Student: The target is a bacterial acyl carrier protein: MNRDQIRSKIAELLGDITDNDDLALTDETTADDVDGWDSVNHVKLIVALESALKIRFDSDEITAPDNVGALVDLIAEKLPSA

The starting antibody Fv, numbered sequentially along each chain, is: VH: QVQLQESGPGLVKPSETLSLTCTVSGGSISTGVYLWGWIRQPPGKGLEWIGSIFHSGMTSYNPSLKSRVTISVDTSKNQFSLKMNSMTAADTAVYYCARIEFDVDGESLNVRSVTFEYWGQGTLVTVSS VL: QSALTQPPSVSGAPGQRVAISCTGSSANIGAGNDVHWYQQLPRTAPKLLIYGNSNRPSGVPDRFSGSQSGTSASLVITGLQPEDEADYFCQSYDSSLNASVFGTGTKVTVL

The predicted pose of the binder on its target:
Amino acid sequence: MNRDQIRSKIAELLGDITDNDDLALTDETTADDVDGWDSVNHVKLIVALESALKIRFDSDEITAPDNVGALVDLIAEKLPSA
Amino acid sequence: QVQLQESGPGLVKPSETLSLTCTVSGGSISTGVYLWGWIRQPPGKGLEWIGSIFHSGMTSYNPSLKSRVTISVDTSKNQFSLKMNSMTAADTAVYYCARIEFDVDGESLNVRSVTFEYWGQGTLVTVSS
Amino acid sequence: QSALTQPPSVSGAPGQRVAISCTGSSANIGAGNDVHWYQQLPRTAPKLLIYGNSNRPSGVPDRFSGSQSGTSASLVITGLQPEDEADYFCQSYDSSLNASVFGTGTKVTVL
């Protein structure tokens, strides 16, 4: 998966979690920019990403990304041959 | 073992802002995936969760209080804080800080468990003119 | 659906059994969300007593037990001791309120 595909998956899952079908993300998007992206829904997003992409986040990685771009980079590091 | 201690003024005037700090010792606020929370108990009454924060700064608030509550964290001091605006007599309570363990069901994504593991001793805040 | 409902008080003589009910709804206990119990001794902070419906933290005597069924939970104290005189609160997450909710509290009196 390339970076655009990873970001689209994040938008899909986060949109489902926050009940926002039209969610659009950029690499600079932060949790503060998205209504409903609070600590609870962030954990749901992490769990959903682990399941959908067959990856695992370490506990110190769950809160590490400052924005969507950093989360995309972290996911890319965990994907096979990505 | 992690220990928590509340600090702040015991008396607040109506319409003013409450400011409390919780100091964590016996462990680092920056380790693990714990939430750090505030709970209050009006005298002789039950417990009400106010809100919680990750050490990263991400928060969740009780929707009934969200409009006037701000929780923040200072990891360099191993502390987190509560601000509550527009205080009234109804806000008179013992305020507790706590470490919270949080769990989400991997299949449904529902919040399965929220556990208030360790509590501070509490601090009484009275709202009086 | 608001707070979890508990009887205001229960009492028993030393050595007896008391049970504390905690009645919730389909949005909290009935959704399969864990029930936790806290003991609050007079003028002290609550202390975790039972977590995950039925588990005891280290240091909690086995005379305390918890259970959950349907939309309700129960805390049972067997072999009641004078030091068990306290307030007891159940707690669960409410998925419709997006908040942790506590029970109304039960005062246990040892006669």

Tutor: Every structure and every effect on binding described here is a computational prediction, not a measurement.

Student: The first candidate is heavy S60K, in CDR-H2. The serine hydrogen-bonds to target S39 and to the backbone of S39 and V40. What happens with lysine?

Tutor: The edit is expected to reduce affinity. Lysine lies against target D38 and V40 and forms a salt bridge with D38, but the serine's hydrogen bonds are gone. A flexible charge pair probably cannot make up for a small hydroxyl placed right against the target's backbone.

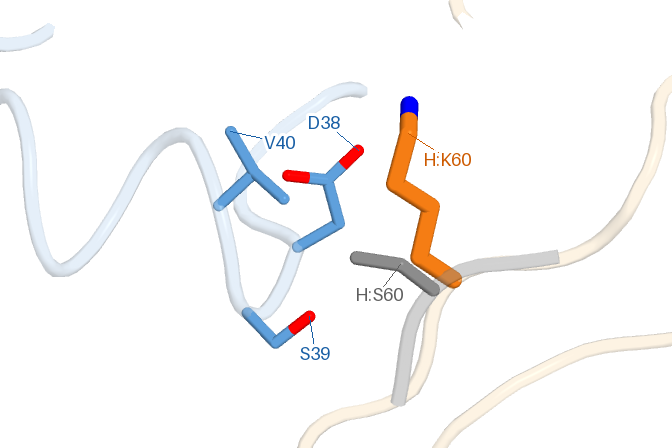
Heavy S60K beside target D38, S39 and V40, with the old side chain in gray, the new one in orange and target residues in blue. The close-ups each come from a single predicted structure, whose polar contacts are dashed; only those that persist from model to model count as bonds in the text.

Student: What about heavy S56T together with heavy F102R? S56 rests on target T63, and F102, in CDR-H3, sits against target V40 and V43.

Tutor: This pair is predicted to be strongly deleterious, and no reliable binding pose emerges. Putting a charge where an aromatic ring covered two valines is a plausible cause, though the two edits cannot be judged separately.

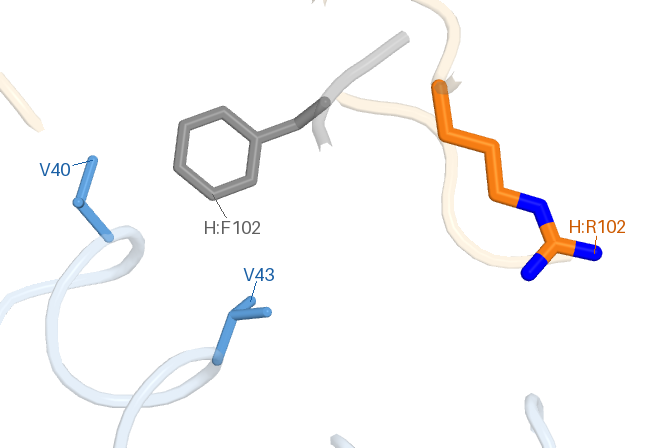
Heavy F102R laid onto the earlier design's pose, with target V40 and V43.

Student: Heavy M58 in CDR-H2 nestles against target W37, S39 and H42. How does M58N fare?

Tutor: It is expected to reduce affinity sharply, and the model cannot place the antibody with confidence. Methionine's long, pliable, nonpolar side chain suits aromatic neighbours. Asparagine is probably too short and polar to fill that space.

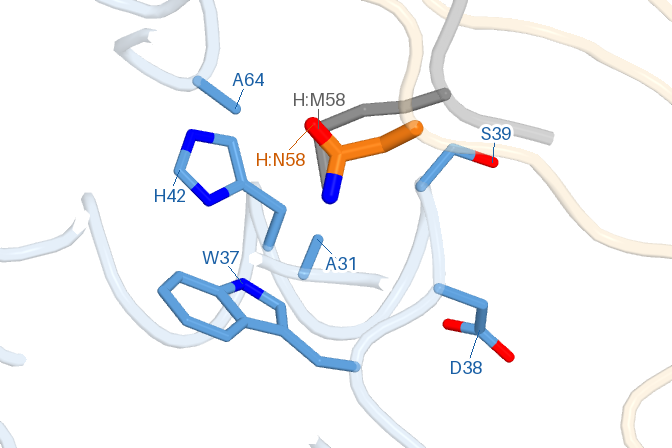
Heavy M58N with the surrounding target residues, including W37, S39 and H42.

Student: Next come heavy T59S and heavy E101Q together. T59 forms a backbone-to-backbone hydrogen bond with target S39, while E101 in CDR-H3 has no stable contact with the target.

Tutor: Together they are predicted to be beneficial, so both are carried forward in the running best. Heavy S59 keeps the backbone bond, Q101 still makes no lasting contact, and heavy S56 eases away from target T63. These contacts do not explain the gain, and neither edit can take the credit alone.

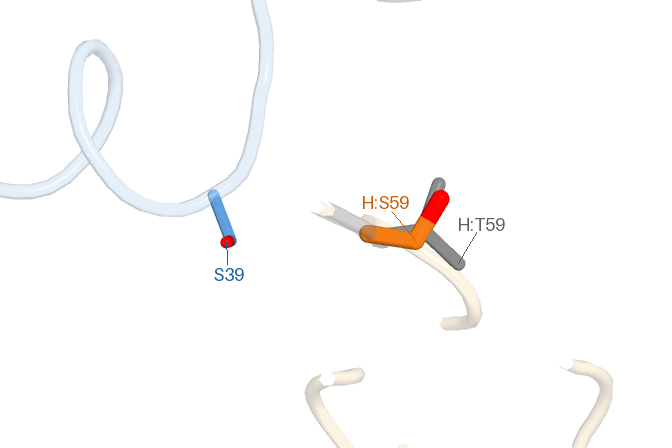
Heavy T59S next to target S39.

Student: Light N98, in CDR-L3, makes no consistent contact with the target. What does N98Y do?

Tutor: Affinity is expected to fall relative to the running best. The tyrosine reaches the backbone of target I17 and hydrogen-bonds to it, but heavy S60 loses its bond to the backbone of target V40. The new contact may come at the price of disturbing a more valuable one.

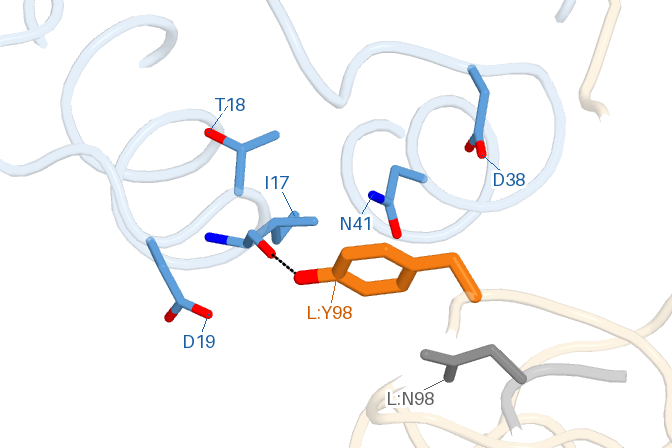
Light N98Y near target I17, T18, D19, D38 and N41.

Student: Take heavy F54N with heavy L109W. F54 in CDR-H2 lies against target S39, V43 and T63, and L109 in CDR-H3 against target I17, V47 and A48.

Tutor: The prediction is strongly deleterious, with no dependable pose for the complex. Removing the ring may leave a gap, and tryptophan may be too bulky for the leucine's place. Either or both could be responsible.

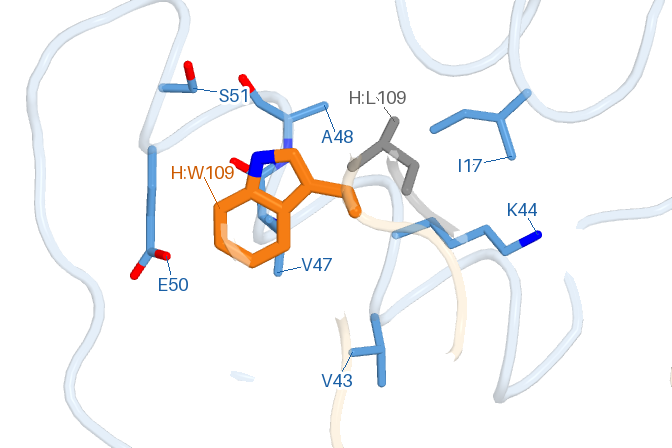
Heavy L109W laid onto the earlier design's pose, with target residues including I17, V47 and A48.

Student: And heavy L109G alone, at that same contact with target I17, V47 and A48?

Tutor: That is expected to reduce affinity. Glycine only grazes target K44 and leaves the leucine's three partners behind. This suggests that the hydrophobic patch needs a side chain to cover it.

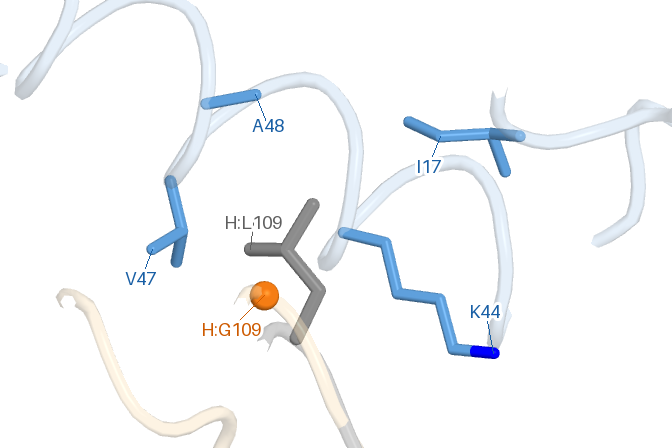
Heavy L109G with target I17, K44, V47 and A48.

Student: Heavy G106, also in CDR-H3, just brushes target V47. What is the effect of G106Y?

Tutor: It is predicted to be neutral, and the running best keeps its glycine. The tyrosine does settle against target V47 and S51. Perhaps that extra contact only offsets the loss of glycine's backbone freedom.

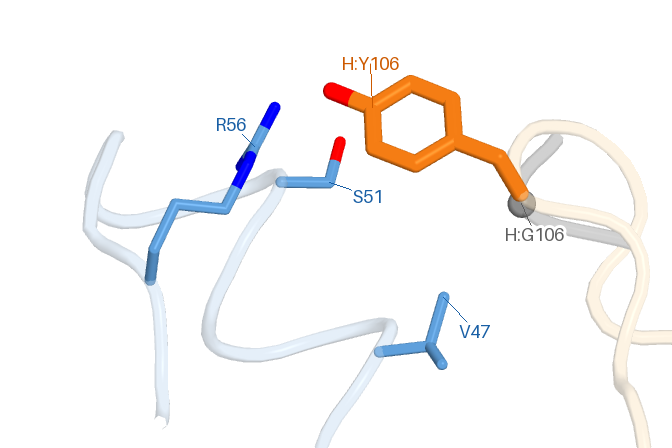
Heavy G106Y near target V47, S51 and R56.

Student: Now heavy F102N, which replaces the ring on target V40 and V43, with no other edit.

Tutor: A large drop in affinity is expected, and the pose becomes uncertain. This time the loss belongs to heavy position 102 alone. Valine side chains offer an amide no hydrogen-bonding partner, so they probably need a broad nonpolar surface. That also fits the earlier candidate containing F102R.

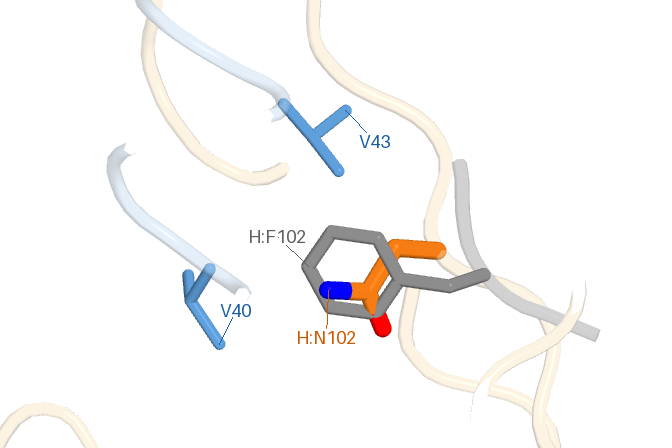
Heavy F102N facing target V40 and V43.

Student: In the running best, heavy S56 is only in light contact with target T63. How about S56N?

Tutor: This edit is expected to enhance affinity, and it joins the running best. Asparagine rests against T63 and hydrogen-bonds to its backbone. The slightly longer polar side chain seems to span a gap that serine leaves open.

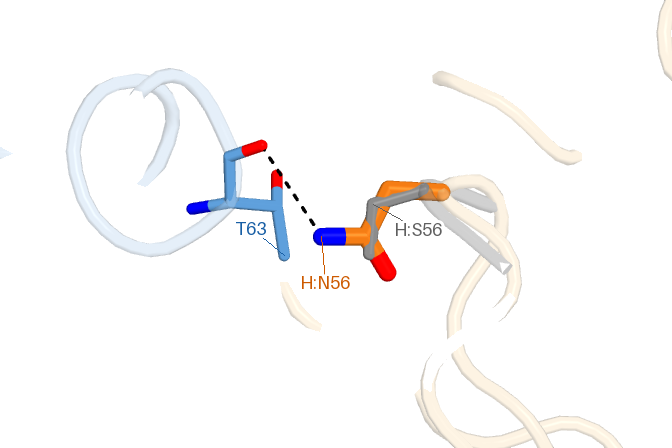
Heavy S56N beside target T63.

Student: What of heavy S60L? The serine now hydrogen-bonds to target D38 as well as S39 and the backbone of S39 and V40.

Tutor: Leucine is predicted to be highly deleterious. It touches D38 and V40, but all of those hydrogen bonds disappear. Like lysine, it gives up the serine's network, and it offers no salt bridge in return, which may be why the loss is larger.

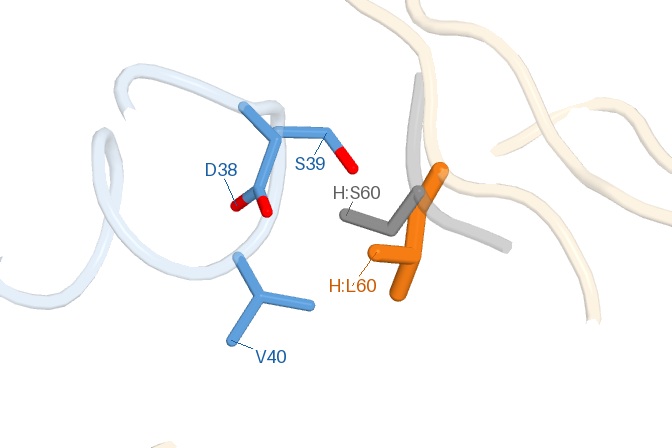
Heavy S60L with target D38, S39 and V40.

Student: Heavy V33 in CDR-H1 leans on target S59 and I62. What happens with V33G?

Tutor: The predicted effect is beneficial, and the glycine is carried forward. The side-chain packing gives way to a backbone-to-backbone hydrogen bond with target S59. Removing the branched side chain may let the loop approach more closely or take a shape that valine resists.

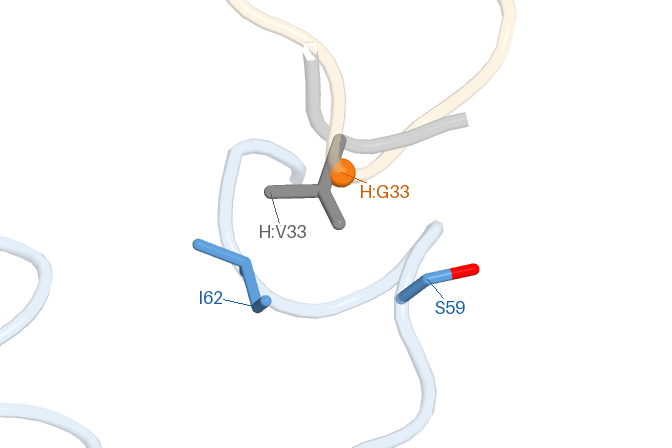
Heavy V33G near target S59 and I62.

Student: The antibody's own heavy S59 has that backbone bond to target S39. How does heavy S59W compare with the running best?

Tutor: Tryptophan is expected to reduce affinity. The backbone bond persists, as it does with threonine and serine, and the ring finds no new partner. The contacts leave the loss unexplained, though the bulk might strain the antibody locally.

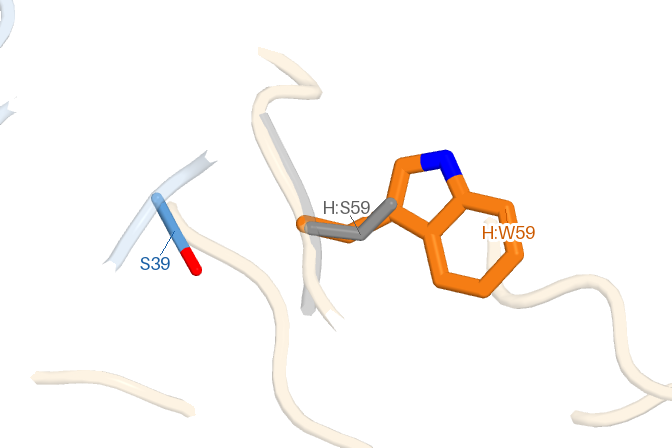
Heavy S59W next to target S39.

Student: Heavy N56 sits on target T63 and bonds to its backbone. What does N56Y bring?

Tutor: It is predicted to be markedly deleterious. Tyrosine contacts target H42, T63 and A64, and heavy M58 adds contacts with target A31, D38 and A64. But the bond to the T63 backbone goes, heavy F54 loses its contact with T63, and heavy H55 loses its hydrogen bond to it. The backbone of heavy G32 also lets go of target D60. The large ring probably pushes its neighbours out of place.

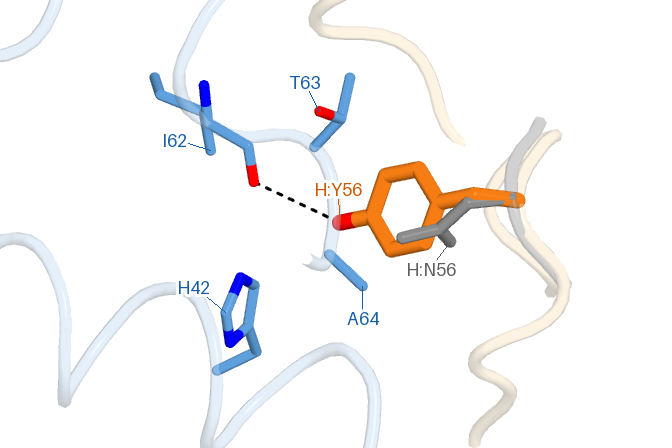
Heavy N56Y with target H42, I62, T63 and A64.

Student: Then heavy S60R, in place of the serine that touches target D38 and hydrogen-bonds to D38, S39 and V40?

Tutor: Affinity is expected to decline. Like lysine, arginine lies against D38 and V40 and forms a salt bridge with D38, but loses the serine's bonds. Heavy H55 gains packing on target T63 and heavy M58 on target A31, while heavy V104 comes off target V47 and heavy L109 off target I17. All three replacements suggest that this spot needs a small hydrogen-bonding group.

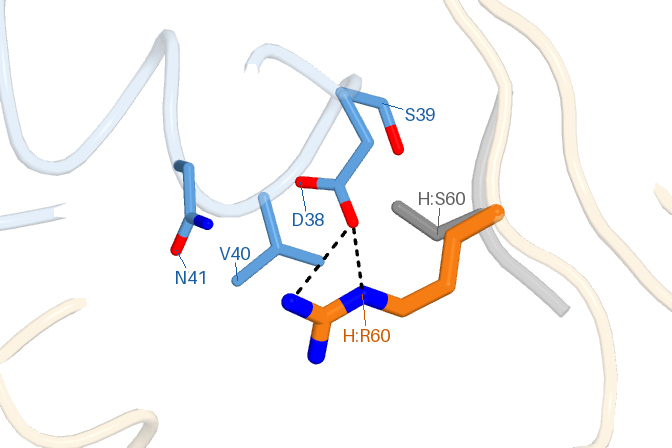
Heavy S60R with target D38, S39, V40 and N41.

Student: Heavy L35 in CDR-H1 scarcely reaches target S39. What about L35E?

Tutor: It is expected to enhance affinity and becomes part of the running best. Glutamate hydrogen-bonds to S39, although heavy S60 gives up its bond to target D38. A carboxylate can accept a hydrogen bond from a serine, which leucine cannot, and that probably outweighs the loss.

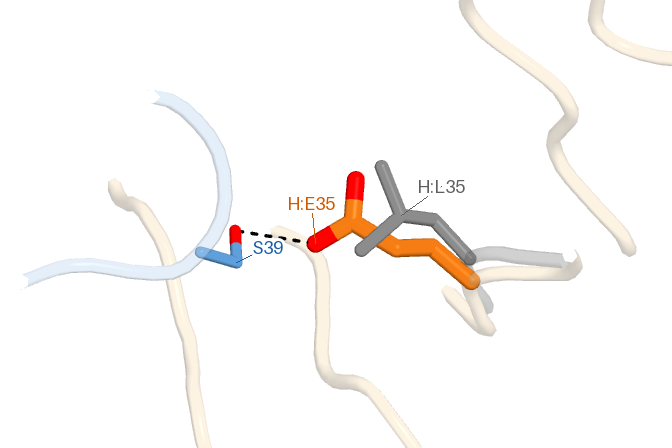
Heavy L35E beside target S39.

Student: Which design is best overall?

Tutor: The one carrying heavy V33G, L35E, S56N, T59S and E101Q, with the light chain unchanged. Its modelled interface is confident, and it is predicted to bind far better than the start. Its sequence is: VH: QVQLQESGPGLVKPSETLSLTCTVSGGSISTGGYEWGWIRQPPGKGLEWIGSIFHNGMSSYNPSLKSRVTISVDTSKNQFSLKMNSMTAADTAVYYCARIQFDVDGESLNVRSVTFEYWGQGTLVTVSS VL: QSALTQPPSVSGAPGQRVAISCTGSSANIGAGNDVHWYQQLPRTAPKLLIYGNSNRPSGVPDRFSGSQSGTSASLVITGLQPEDEADYFCQSYDSSLNASVFGTGTKVTVL

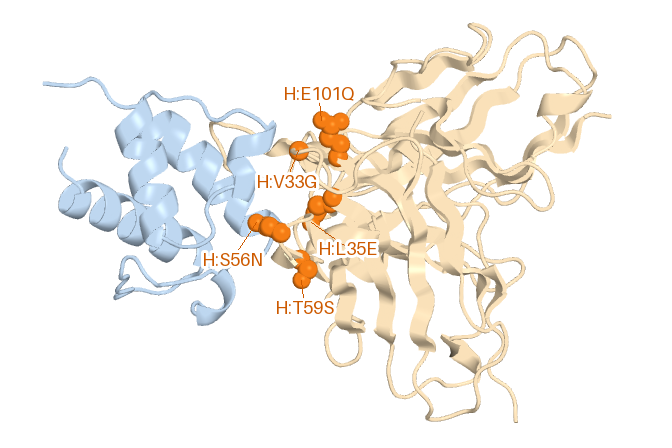
The whole final complex, with the target in pale blue, the binder in pale orange and the side chains that differ from the start as orange spheres.

Student: So what does this target want from a binder?

Tutor: The predictions favor precise hydrogen bonds alongside hydrophobic packing, supplied here by the heavy chain. Target S39 is a hub, bonded by heavy E35, the backbone of heavy S59 and heavy S60, which also holds the backbone of target V40. Target T63 suits modestly sized polar partners, heavy H55 and N56. Glycine is favored at heavy 33, next to where the backbone of heavy G32 bonds to target D60.

For packing, the predictions favor aromatic heavy F102 over target V40 and V43, flexible heavy M58 against target W37 and H42, and aliphatic heavy L109 on target I17, V47 and A48. Heavy F54 and V104 complete the cover around target V43, though neither is changed on its own.

They disfavor short polar side chains at heavy 58 and 102, removing the side chain at heavy 109, and large rings at heavy 56, heavy 59 or light 98. Heavy S60 is best kept, even when a replacement offers a salt bridge. Added contacts are not expected to help when they displace the hydrogen bonds around target S39, V40 and T63.